# Changes to a nanobody modelled against a putative thioesterase

A phenylalanine on a leucine-rich helix near the N terminus marks this site on a putative thioesterase from Gammaproteobacteria. The structures and binding effects described here were computed, not measured.

Target sequence: MNLLIRLFWILLSRRKEPQCGAFDTLRVRSRVYPNDLDLNMHVNNGRFLTFADLGRVDWFFRSGAWGVARKKGFIPVIGDVNARFIRQLKAFDRFYVETRLLGWDDKWAFLEHKILDKNDRVAGLIVVRGMFWSKKHGGLKPVDLIKATGNATEQQHLESPALPEWVEKWRETLDSLSATARKEKEIQRSLEDR

Starting nanobody (VHH): QVKLEESGGGLVQAGRSLRLSCAASEHTDDIVFMGWFRQAPGKERESVAVILIDFGITSYADSVKGRFTISRDNAKKTLYLQMNSLKPEDTAVYYCAAVTPSYGGDSSWGQGTQVTVSS

Backbone model:
Amino acid sequence: MNLLIRLFWILLSRRKEPQCGAFDTLRVRSRVYPNDLDLNMHVNNGRFLTFADLGRVDWFFRSGAWGVARKKGFIPVIGDVNARFIRQLKAFDRFYVETRLLGWDDKWAFLEHKILDKNDRVAGLIVVRGMFWSKKHGGLKPVDLIKATGNATEQQHLESPALPEWVEKWRETLDSLSATARKEKEIQRSLEDR
Amino acid sequence: QVKLEESGGGLVQAGRSLRLSCAASEHTDDIVFMGWFRQAPGKERESVAVILIDFGITSYADSVKGRFTISRDNAKKTLYLQMNSLKPEDTAVYYCAAVTPSYGGDSSWGQGTQVTVSS
């Protein structure tokens, strides 16, 4: 896959430095290639989500989260994505993905990805909620992951920052969606018990 | 730091095959990605093939897709590049590289091995 090569090159090109802080904003640079385009010669909207993957994996590596989770047999899982498409990107445009941890609850971590054009204008705004998960242990609580990386300072008390208001509203909407999914499952089970 | 040592380069006729090897030692359990790069005279270094170790997922540059195969012997911690149907355009120094997570350290590169394809 073309994106694996881009990711490999990004990781090979990083400077030698200490592990980043959990709340640092990390930036990666990439470029639009012809295989990223739709029939209108603009970046496919779904491709913005794969561009966010570049930033997310870079954050996993530089924060120490990947190393900790991998040793315990956990894999990253994305539960939900909210995406806002603002500006188009064209063939061979340079772009950046900025990634930062917004916060967490008892189950989910929230990461923000800004896709920026060469002039630092926002082309896409993406928020994911996800976790590290294993079949043996279920979801790894975000606070436990952060503790295990040593990424938080002692002064932070390891409490989540307040999520942006719109993220809180989005989270509430997802809870309602989960309730709807449970009702649909109950209806199906009732029909099958006839 | 991971130590990488390439071998298997040389002079070969167009249309023939070569197999490059990259032996990894020290901290090999921490490797997440391995891959091959190449650099022709007067050109920038370019990616050839990459493997994500944990999942065995591979990706290839378009110029080598269908001709080159990347693989790894997990027991020997050795990366291979099987290069079939070689062309003069494949002439370059080939480098092995490895990426480890979360040490604040640099990625590791081998010293390179010369591949020359004659017409």
């Amino acid at each position: 896959m073309n994106l694996l090569i881009r990711l490999f090159w990004i990781l090979l090109s990083r400077r030698k430095e200490p592990q980043c802080g959990a709340f640092d904003t990390l930036r990666v640079r990439s470029r639009v290639y012809p295989n990223d385009l739709d029939l209108n010669m603009h970046v496919n909207n779904g491709r913005f989500l794969t561009f966010a993957d570049l930033g997310r994996v870079d954050w996993f590596f530089r924060s120490g989260a990947w190393g900790v989770a991998r040793k315990k047999g956990f894999i990253p899982v994305i539960g939900d994505v909210n995406a806002r498409f603002i500006r188009q990107l064209k063939a061979f445009d340079r772009f950046y993905v900025e990634t930062r941890l917004l916060g967490w609850d008892d189950k989910w971590a929230f990461l923000e990805h800004k896709i920026l054009d060469k002039n630092d204008r926002v082309a896409g705004l993406i928020v994911v909620r996800g976790m590290f998960w294993s079949k043996k242990h279920g979801g790894l609580k975000p606070v436990d992951l952060i503790k295990a990386t040593g990424n938080a300072t002692e002064q932070q008390h390891l409490e989540s920052p307040a999520l942006p208001e719109w993220v809180e509203k989005w989270r509430e909407t997802l809870d309602s969606l989960s309730a709807t999914a449970r009702k649909e499952k109950e209806i199906q089970r009732s029909l099958e018990d006839r | 730091q991971v130590k990488l040592e390439e071998s298997g380069g040389g002079l070969v006729q167009a249309g023939r095959s070569l197999r490059l090897s990259c032996a990894a030692s020290e901290h090999t359990d921490d490797i997440v990605f391995m891959g091959w790069f190449r650099q022709a005279p007067g050109k920038e270094r370019e990616s050839v093939a990459v493997i994500l170790i944990d999942f065995g997922i591979t990706s290839y540059a378009d110029s080598v897709k269908g001709r080159f195969t990347i693989s790894r012997d997990n027991a020997k911690k050795t990366l291979y590049l099987q290069m079939n149907s070689l062309k003069p355009e494949d002439t370059a120094v080939y480098y092995c590289a490895a990426v480890t997570p979360s040490y604040g350290g640099d990625s590791s590169w081998g010293q390179g091995t010369q591949v020359t394809v004659s017409s």

Numbering runs sequentially along each chain, without an antibody scheme. The starting nanobody covered the helix bearing target Phe8 and also reached target Phe61, Trp66 and Arg70. All changes were in the binder, and each mutant was built on and compared with the current lead, initially the starting design.

## Ser102Arg

Ser102, in CDR3, grazed target Phe61. With arginine there, predicted affinity was essentially unchanged, and the change was not kept. Arg102 only brushed target Phe61 and Arg62, suggesting a peripheral position. Elsewhere, binder Asp54 gained a hydrogen bond to target Trp66, while binder Ile31 lost its backbone bond to target Arg70.

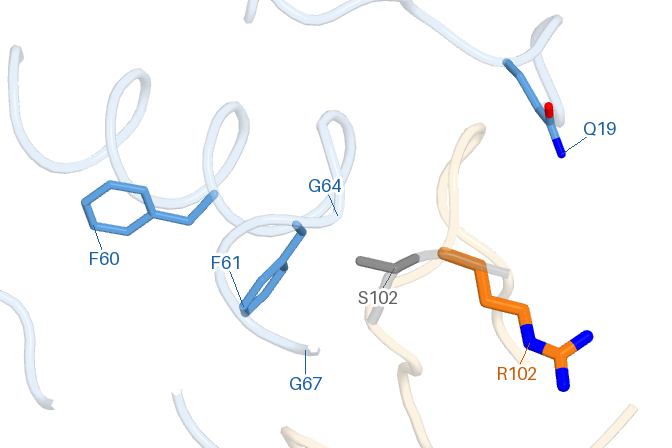
Ser102Arg near target Phe61 and Gly64, with the old side chain gray, the new one orange and target residues blue. Throughout, dashed lines are the polar contacts of just the one model drawn; the text follows the consensus of the predictions, so the two can differ.

## Val50Met + Pro101Met

Val50 in CDR2 packed against target Leu4, Ile5 and Phe8, and Pro101 in CDR3 against target Phe61 and Trp66. Predicted affinity decreased sharply. No reliable binding geometry emerged; either long methionine may have crowded a space suited to a compact residue.

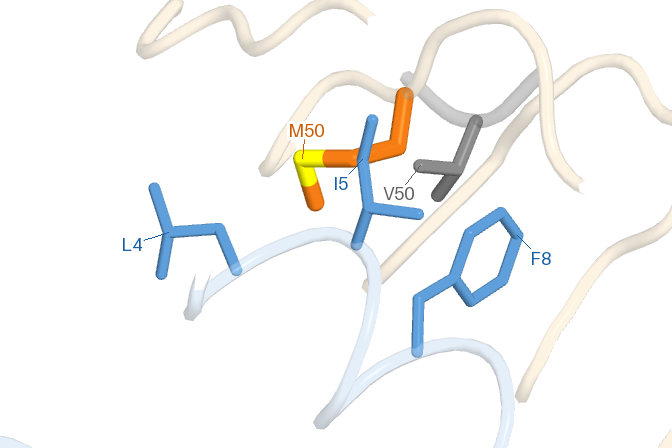
Val50Met beside target Leu4, Ile5 and Phe8.

## Asp54Glu + Tyr103Phe

Asp54 in CDR2 formed a salt bridge with target Arg70, whereas Tyr103 in CDR3 had no consistent partner. The pair was expected to hurt. The complex could not be modelled confidently, leaving open whether the longer acid or the missing hydroxyl mattered.

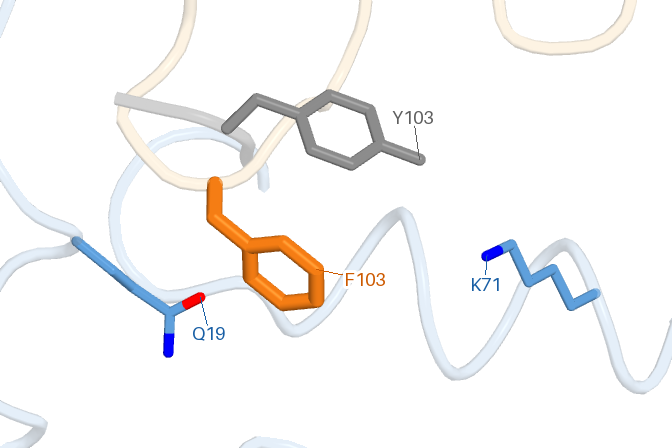
Tyr103Phe, overlaid on the earlier pose, with target Gln19 and Lys71.

## Gly35Asn

Gly35 in CDR1 lay just within reach of target Phe8. This single change was predicted to be very harmful. The mutant had no dependable pose, possibly because any added side chain here takes space needed by the target's ring.

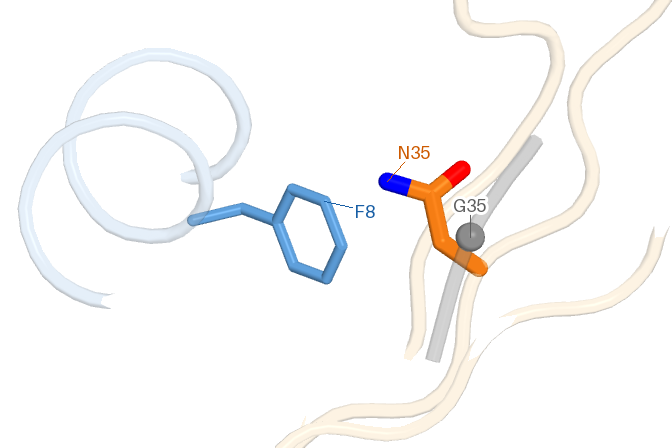
Gly35Asn next to target Phe8.

## Ile31Gln + Phe33Leu

In CDR1, the Ile31 backbone hydrogen-bonded to target Arg70, and Phe33 nestled among target Leu4, Leu7, Phe8 and Leu11. The predicted effect was negative. Gln31 kept the backbone bond, but Leu33 reached only target Leu4 and Phe8. Reduced helix coverage was a plausible cause, although neither change was tested alone.

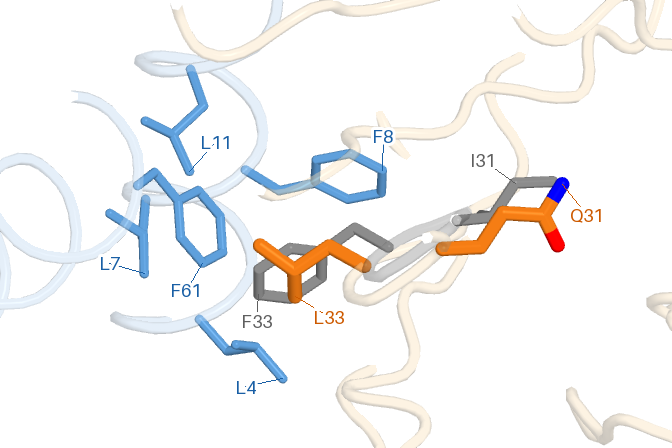
Phe33Leu + Ile31Gln with target Leu4, Leu7, Phe8 and Leu11.

## Gly35Tyr + Asp54Tyr + Ala97Tyr

Gly35 skimmed target Phe8, Asp54 paired with target Arg70, and Ala97 in CDR3 rested on target Leu12. Three tyrosines were expected to reduce affinity greatly. No credible pose was found. Crowding beside the helix and removal of the salt bridge could both have contributed.

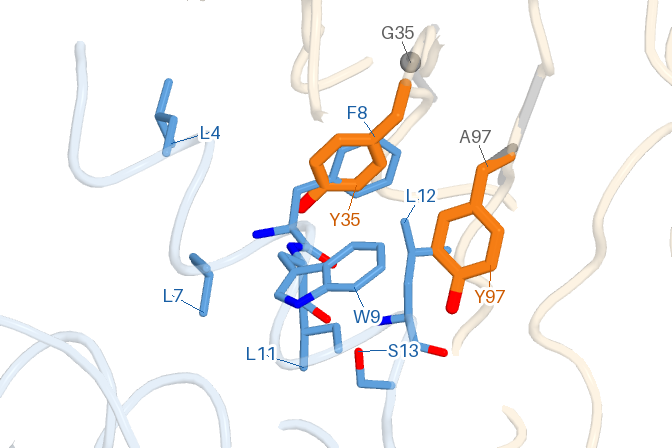
Ala97Tyr + Gly35Tyr, overlaid on the earlier pose, near target Phe8, Leu11 and Leu12.

## Phe33Arg + Thr100Asp

Phe33 lay against the helix's leucines and target Phe8, while Thr100 in CDR3 made no persistent contact. A large decrease in affinity was predicted. The binding geometry was uncertain, but a charged arginine would be a poor match for that nonpolar patch.

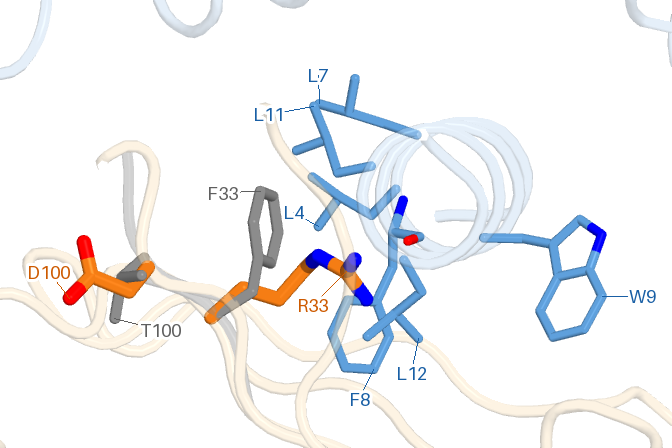
Phe33Arg + Thr100Asp, overlaid on the earlier pose, with target Leu4, Leu7, Phe8 and Leu11.

## Tyr103Pro

Tyr103 had no stable contact with the target. Predicted affinity increased with proline, and this mutant became the current lead. Pro103 packed against target Gln19 and Arg62, and the neighbouring binder Ser102 gained a backbone hydrogen bond to target Arg14. Proline restricts backbone rotation and may have held CDR3 in a shape that fitted this edge of the site.

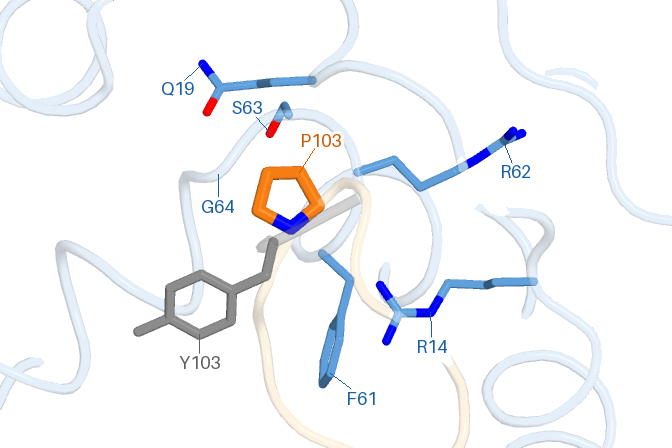
Tyr103Pro, with the earlier binder overlaid on the new pose, near target Arg14, Gln19 and Arg62.

## Phe33Tyr

Phe33 contacted target Leu4, Leu7, Phe8 and Leu11. Adding a single hydroxyl was expected to hurt severely. Tyr33 retained only target Phe8 and Leu11. Binder Val32, Phe55 and Thr100 also lost their respective contacts with target Trp66, Ile75 and Arg14. The polar group probably could not be buried among the leucines without displacing the binder.

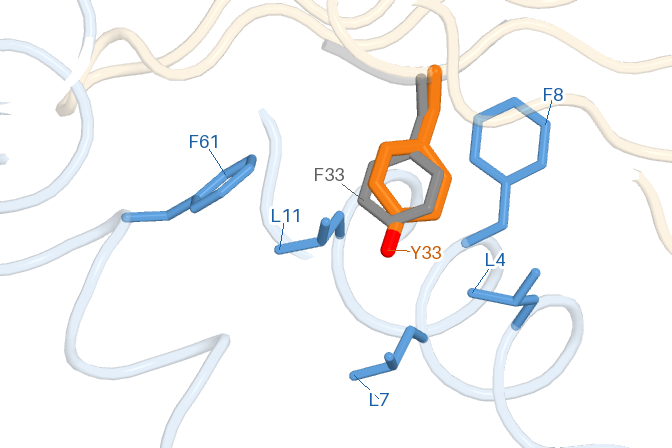
Phe33Tyr among target Leu4, Leu7, Phe8 and Leu11.

## Ala98Phe + Pro101Arg + Gly104Glu

Within CDR3, Ala98 lightly touched target Leu12, Pro101 packed against target Phe61, Trp66 and Gly67, and Gly104 grazed target Lys16 and Glu17. The predicted effect was strongly negative. With no trustworthy pose, the cause remained unresolved, though all three changes added bulk and two added charge.

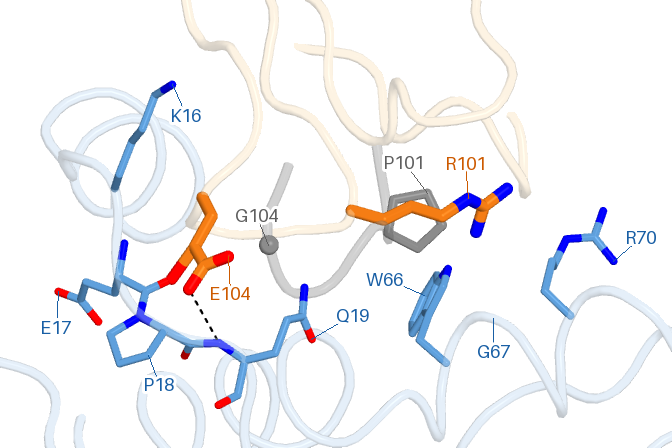
Pro101Arg + Gly104Glu near target Lys16, Glu17, Trp66 and Arg70.

## Val99Ile + Thr100Asp + Pro101Val

Val99 in CDR3 touched target Phe8, Leu11, Leu12 and Phe61. The Thr100 backbone bonded to target Arg14, and Pro101 met target Phe61, Trp66 and Gly67. Together the changes were predicted to be helpful, and all three were carried forward.

Ile99 kept the same partners, Asp100 only grazed target Phe61, and Val101 lay against target Gly67. Binder Leu52 gained target Trp66, and binder Ala97 shifted from target Leu12 to Phe8. Binder Val32 lost target Phe61, and binder Ser102 its bond to target Arg14. Isoleucine may have filled the hydrophobic space better, but its contribution was not isolated.

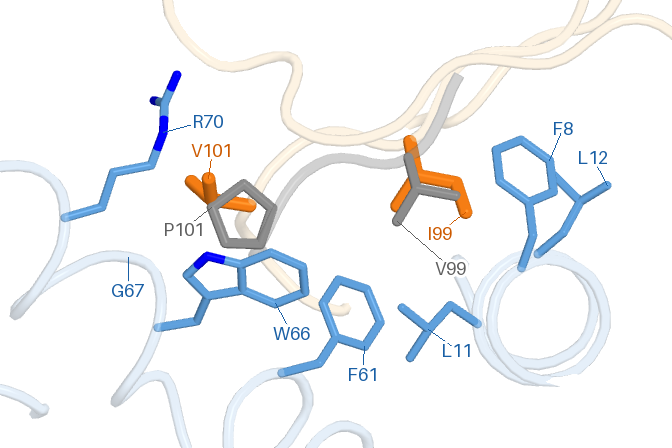
Val99Ile + Pro101Val with target Phe8, Leu11, Leu12, Phe61 and Gly67.

## Asp29Ser

Asp29 in CDR1 made a backbone hydrogen bond to target Arg70. Serine was expected to reduce affinity. Ser29 had no steady partner, and the binder lost contacts from Val32 to target Arg70, Tyr60 to target Asn2 and Ile99 to target Phe61, despite gaining others around target Phe61 and Trp66. The acid may have helped position CDR1 near the arginine.

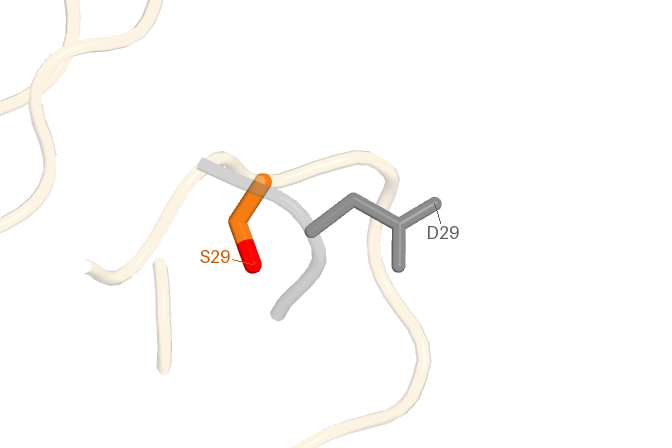
Asp29Ser, with the earlier binder overlaid on the new pose and no target residue close enough to draw.

## Ser59Phe + Ile99Leu + Ser107Tyr

Ser59 in CDR2 hydrogen-bonded to target Asn2 and touched target Leu4 and Ile5. Ile99 sat between the N-terminal helix and target Phe61, and Ser107 in CDR3 lay against target Arg15. Predicted affinity decreased markedly. The mutant could not be placed with confidence; rings in place of serines, or the altered branching at 99, may have spoiled the fit.

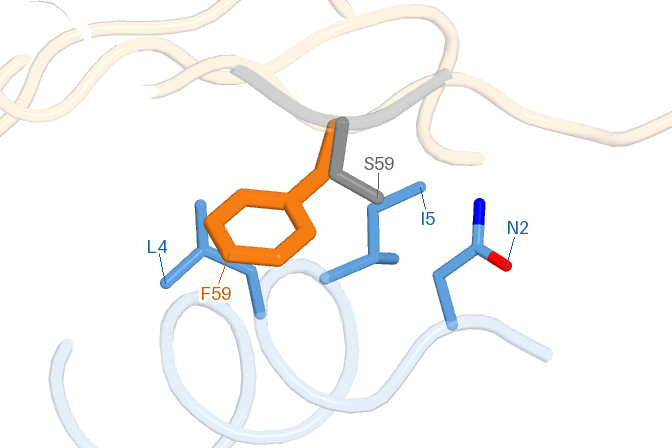
Ser59Phe, overlaid on the earlier pose, beside target Asn2, Leu4 and Ile5.

## Thr58Leu + Pro103Asn + Ser107Asp

Thr58 in CDR2 brushed target Leu4, Pro103 packed against target Gln19 and Phe61, and Ser107 against target Arg15. This combination was predicted to be highly harmful. Leu58 remained marginal, Asn103 merely grazed target Gln19, and Asp107 formed no salt bridge with target Arg15. New CDR2 contacts with target Leu4, Trp66 and Pro76 apparently did not make up for a looser CDR3.

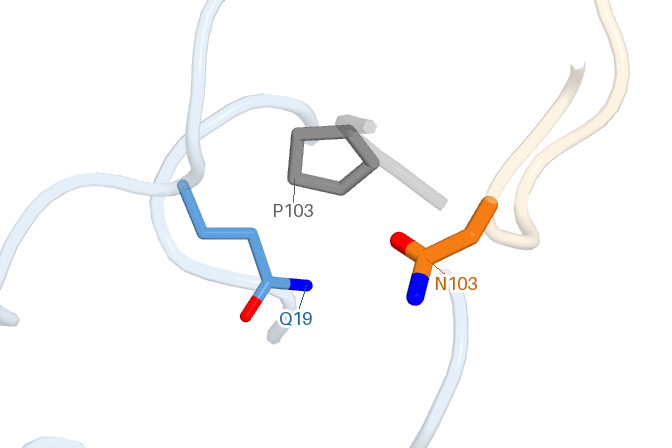
Pro103Asn, with the earlier binder overlaid on the new pose, beside target Gln19.

## Ser102Thr + Gly105Ala

In CDR3, Ser102 and Gly105 made only glancing contact with target Phe61 and Arg15, respectively. The predicted effect was positive, and this mutant became the current lead. Thr102 still just reached target Phe61, and Ala105 skimmed target Arg15 and Lys16. These contacts did not explain the gain, which might reflect a less flexible loop.

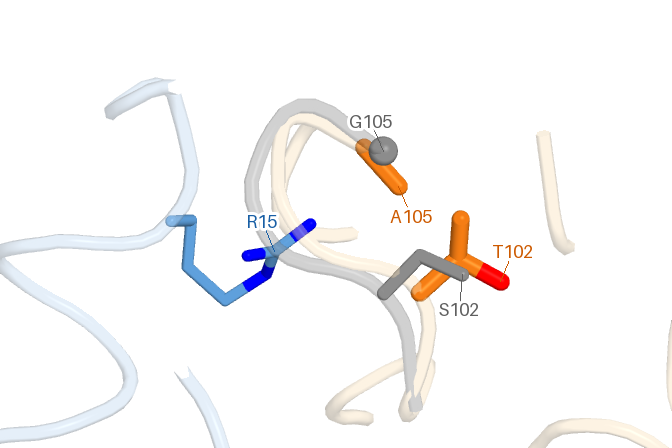
Gly105Ala + Ser102Thr near target Arg15.

## Asp29Trp + Gly104Gln + Ala105Asp

The Asp29 backbone bonded to target Arg70, Gly104 made backbone-to-backbone hydrogen bonds with target Arg15 and Glu17, and Ala105 brushed target Arg15 and Lys16. The changes were expected to reduce affinity substantially. None of the new residues held a steady contact, and binder Pro103 lost target Gln19. Binder Asp30 gained a salt bridge to target Arg70, and binder Ser108 a hydrogen bond to target Arg15. One possibility was that the backbone pairing depended on a conformation accessible to glycine.

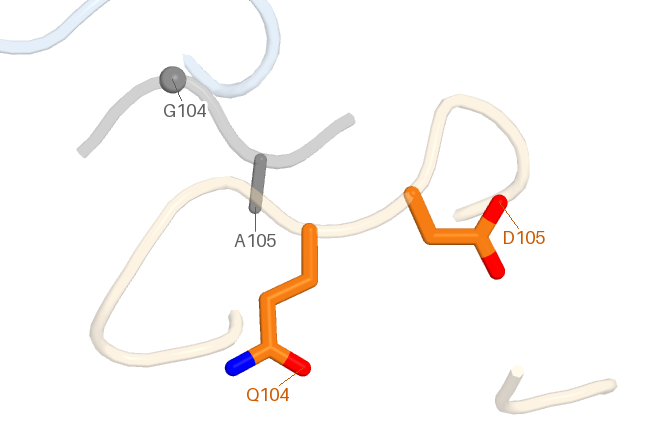
Gly104Gln + Ala105Asp, with the earlier binder overlaid on the new pose and no target residue close enough to draw.

## The best design and what the predictions favored

The best design carried Val99Ile + Thr100Asp + Pro101Val + Ser102Thr + Tyr103Pro + Gly105Ala, all in CDR3. Its interface was modelled confidently, and its predicted affinity was far above that of the starting nanobody.

Final sequence: QVKLEESGGGLVQAGRSLRLSCAASEHTDDIVFMGWFRQAPGKERESVAVILIDFGITSYADSVKGRFTISRDNAKKTLYLQMNSLKPEDTAVYYCAAIDVTPGADSSWGQGTQVTVSS

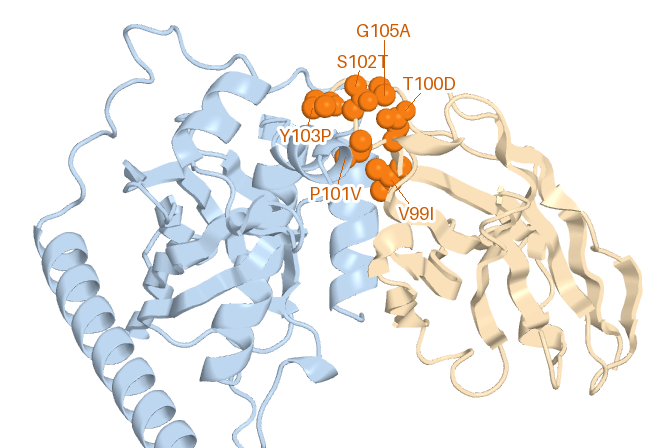
The final complex, with the target pale blue, the binder pale orange and side chains that differ from the start as orange spheres.

The predictions favored a close, nonpolar fit around the target helix from Leu4 to Leu12. Binder Phe33, Val50 and Ile99 supplied it, supported by framework Phe37 and Trp109, with Gly35 and Ala97 leaving room for target Phe8. Around this core, they favored Asp29 and Asp54 near target Arg70, a small hydrogen-bonding Ser59 near target Asn2, and compact Val101 by target Trp66 and Gly67. In the CDR3 loop they favored Pro103 against target Gln19 and Arg62, followed by Gly104 pairing with the backbone of target Arg15 and Glu17.

Single changes argued against a hydroxyl on the ring at binder position 33, asparagine at 35 and serine at 29. Combined changes argued, less specifically, against added bulk facing the helix and against replacing Pro103 or Gly104.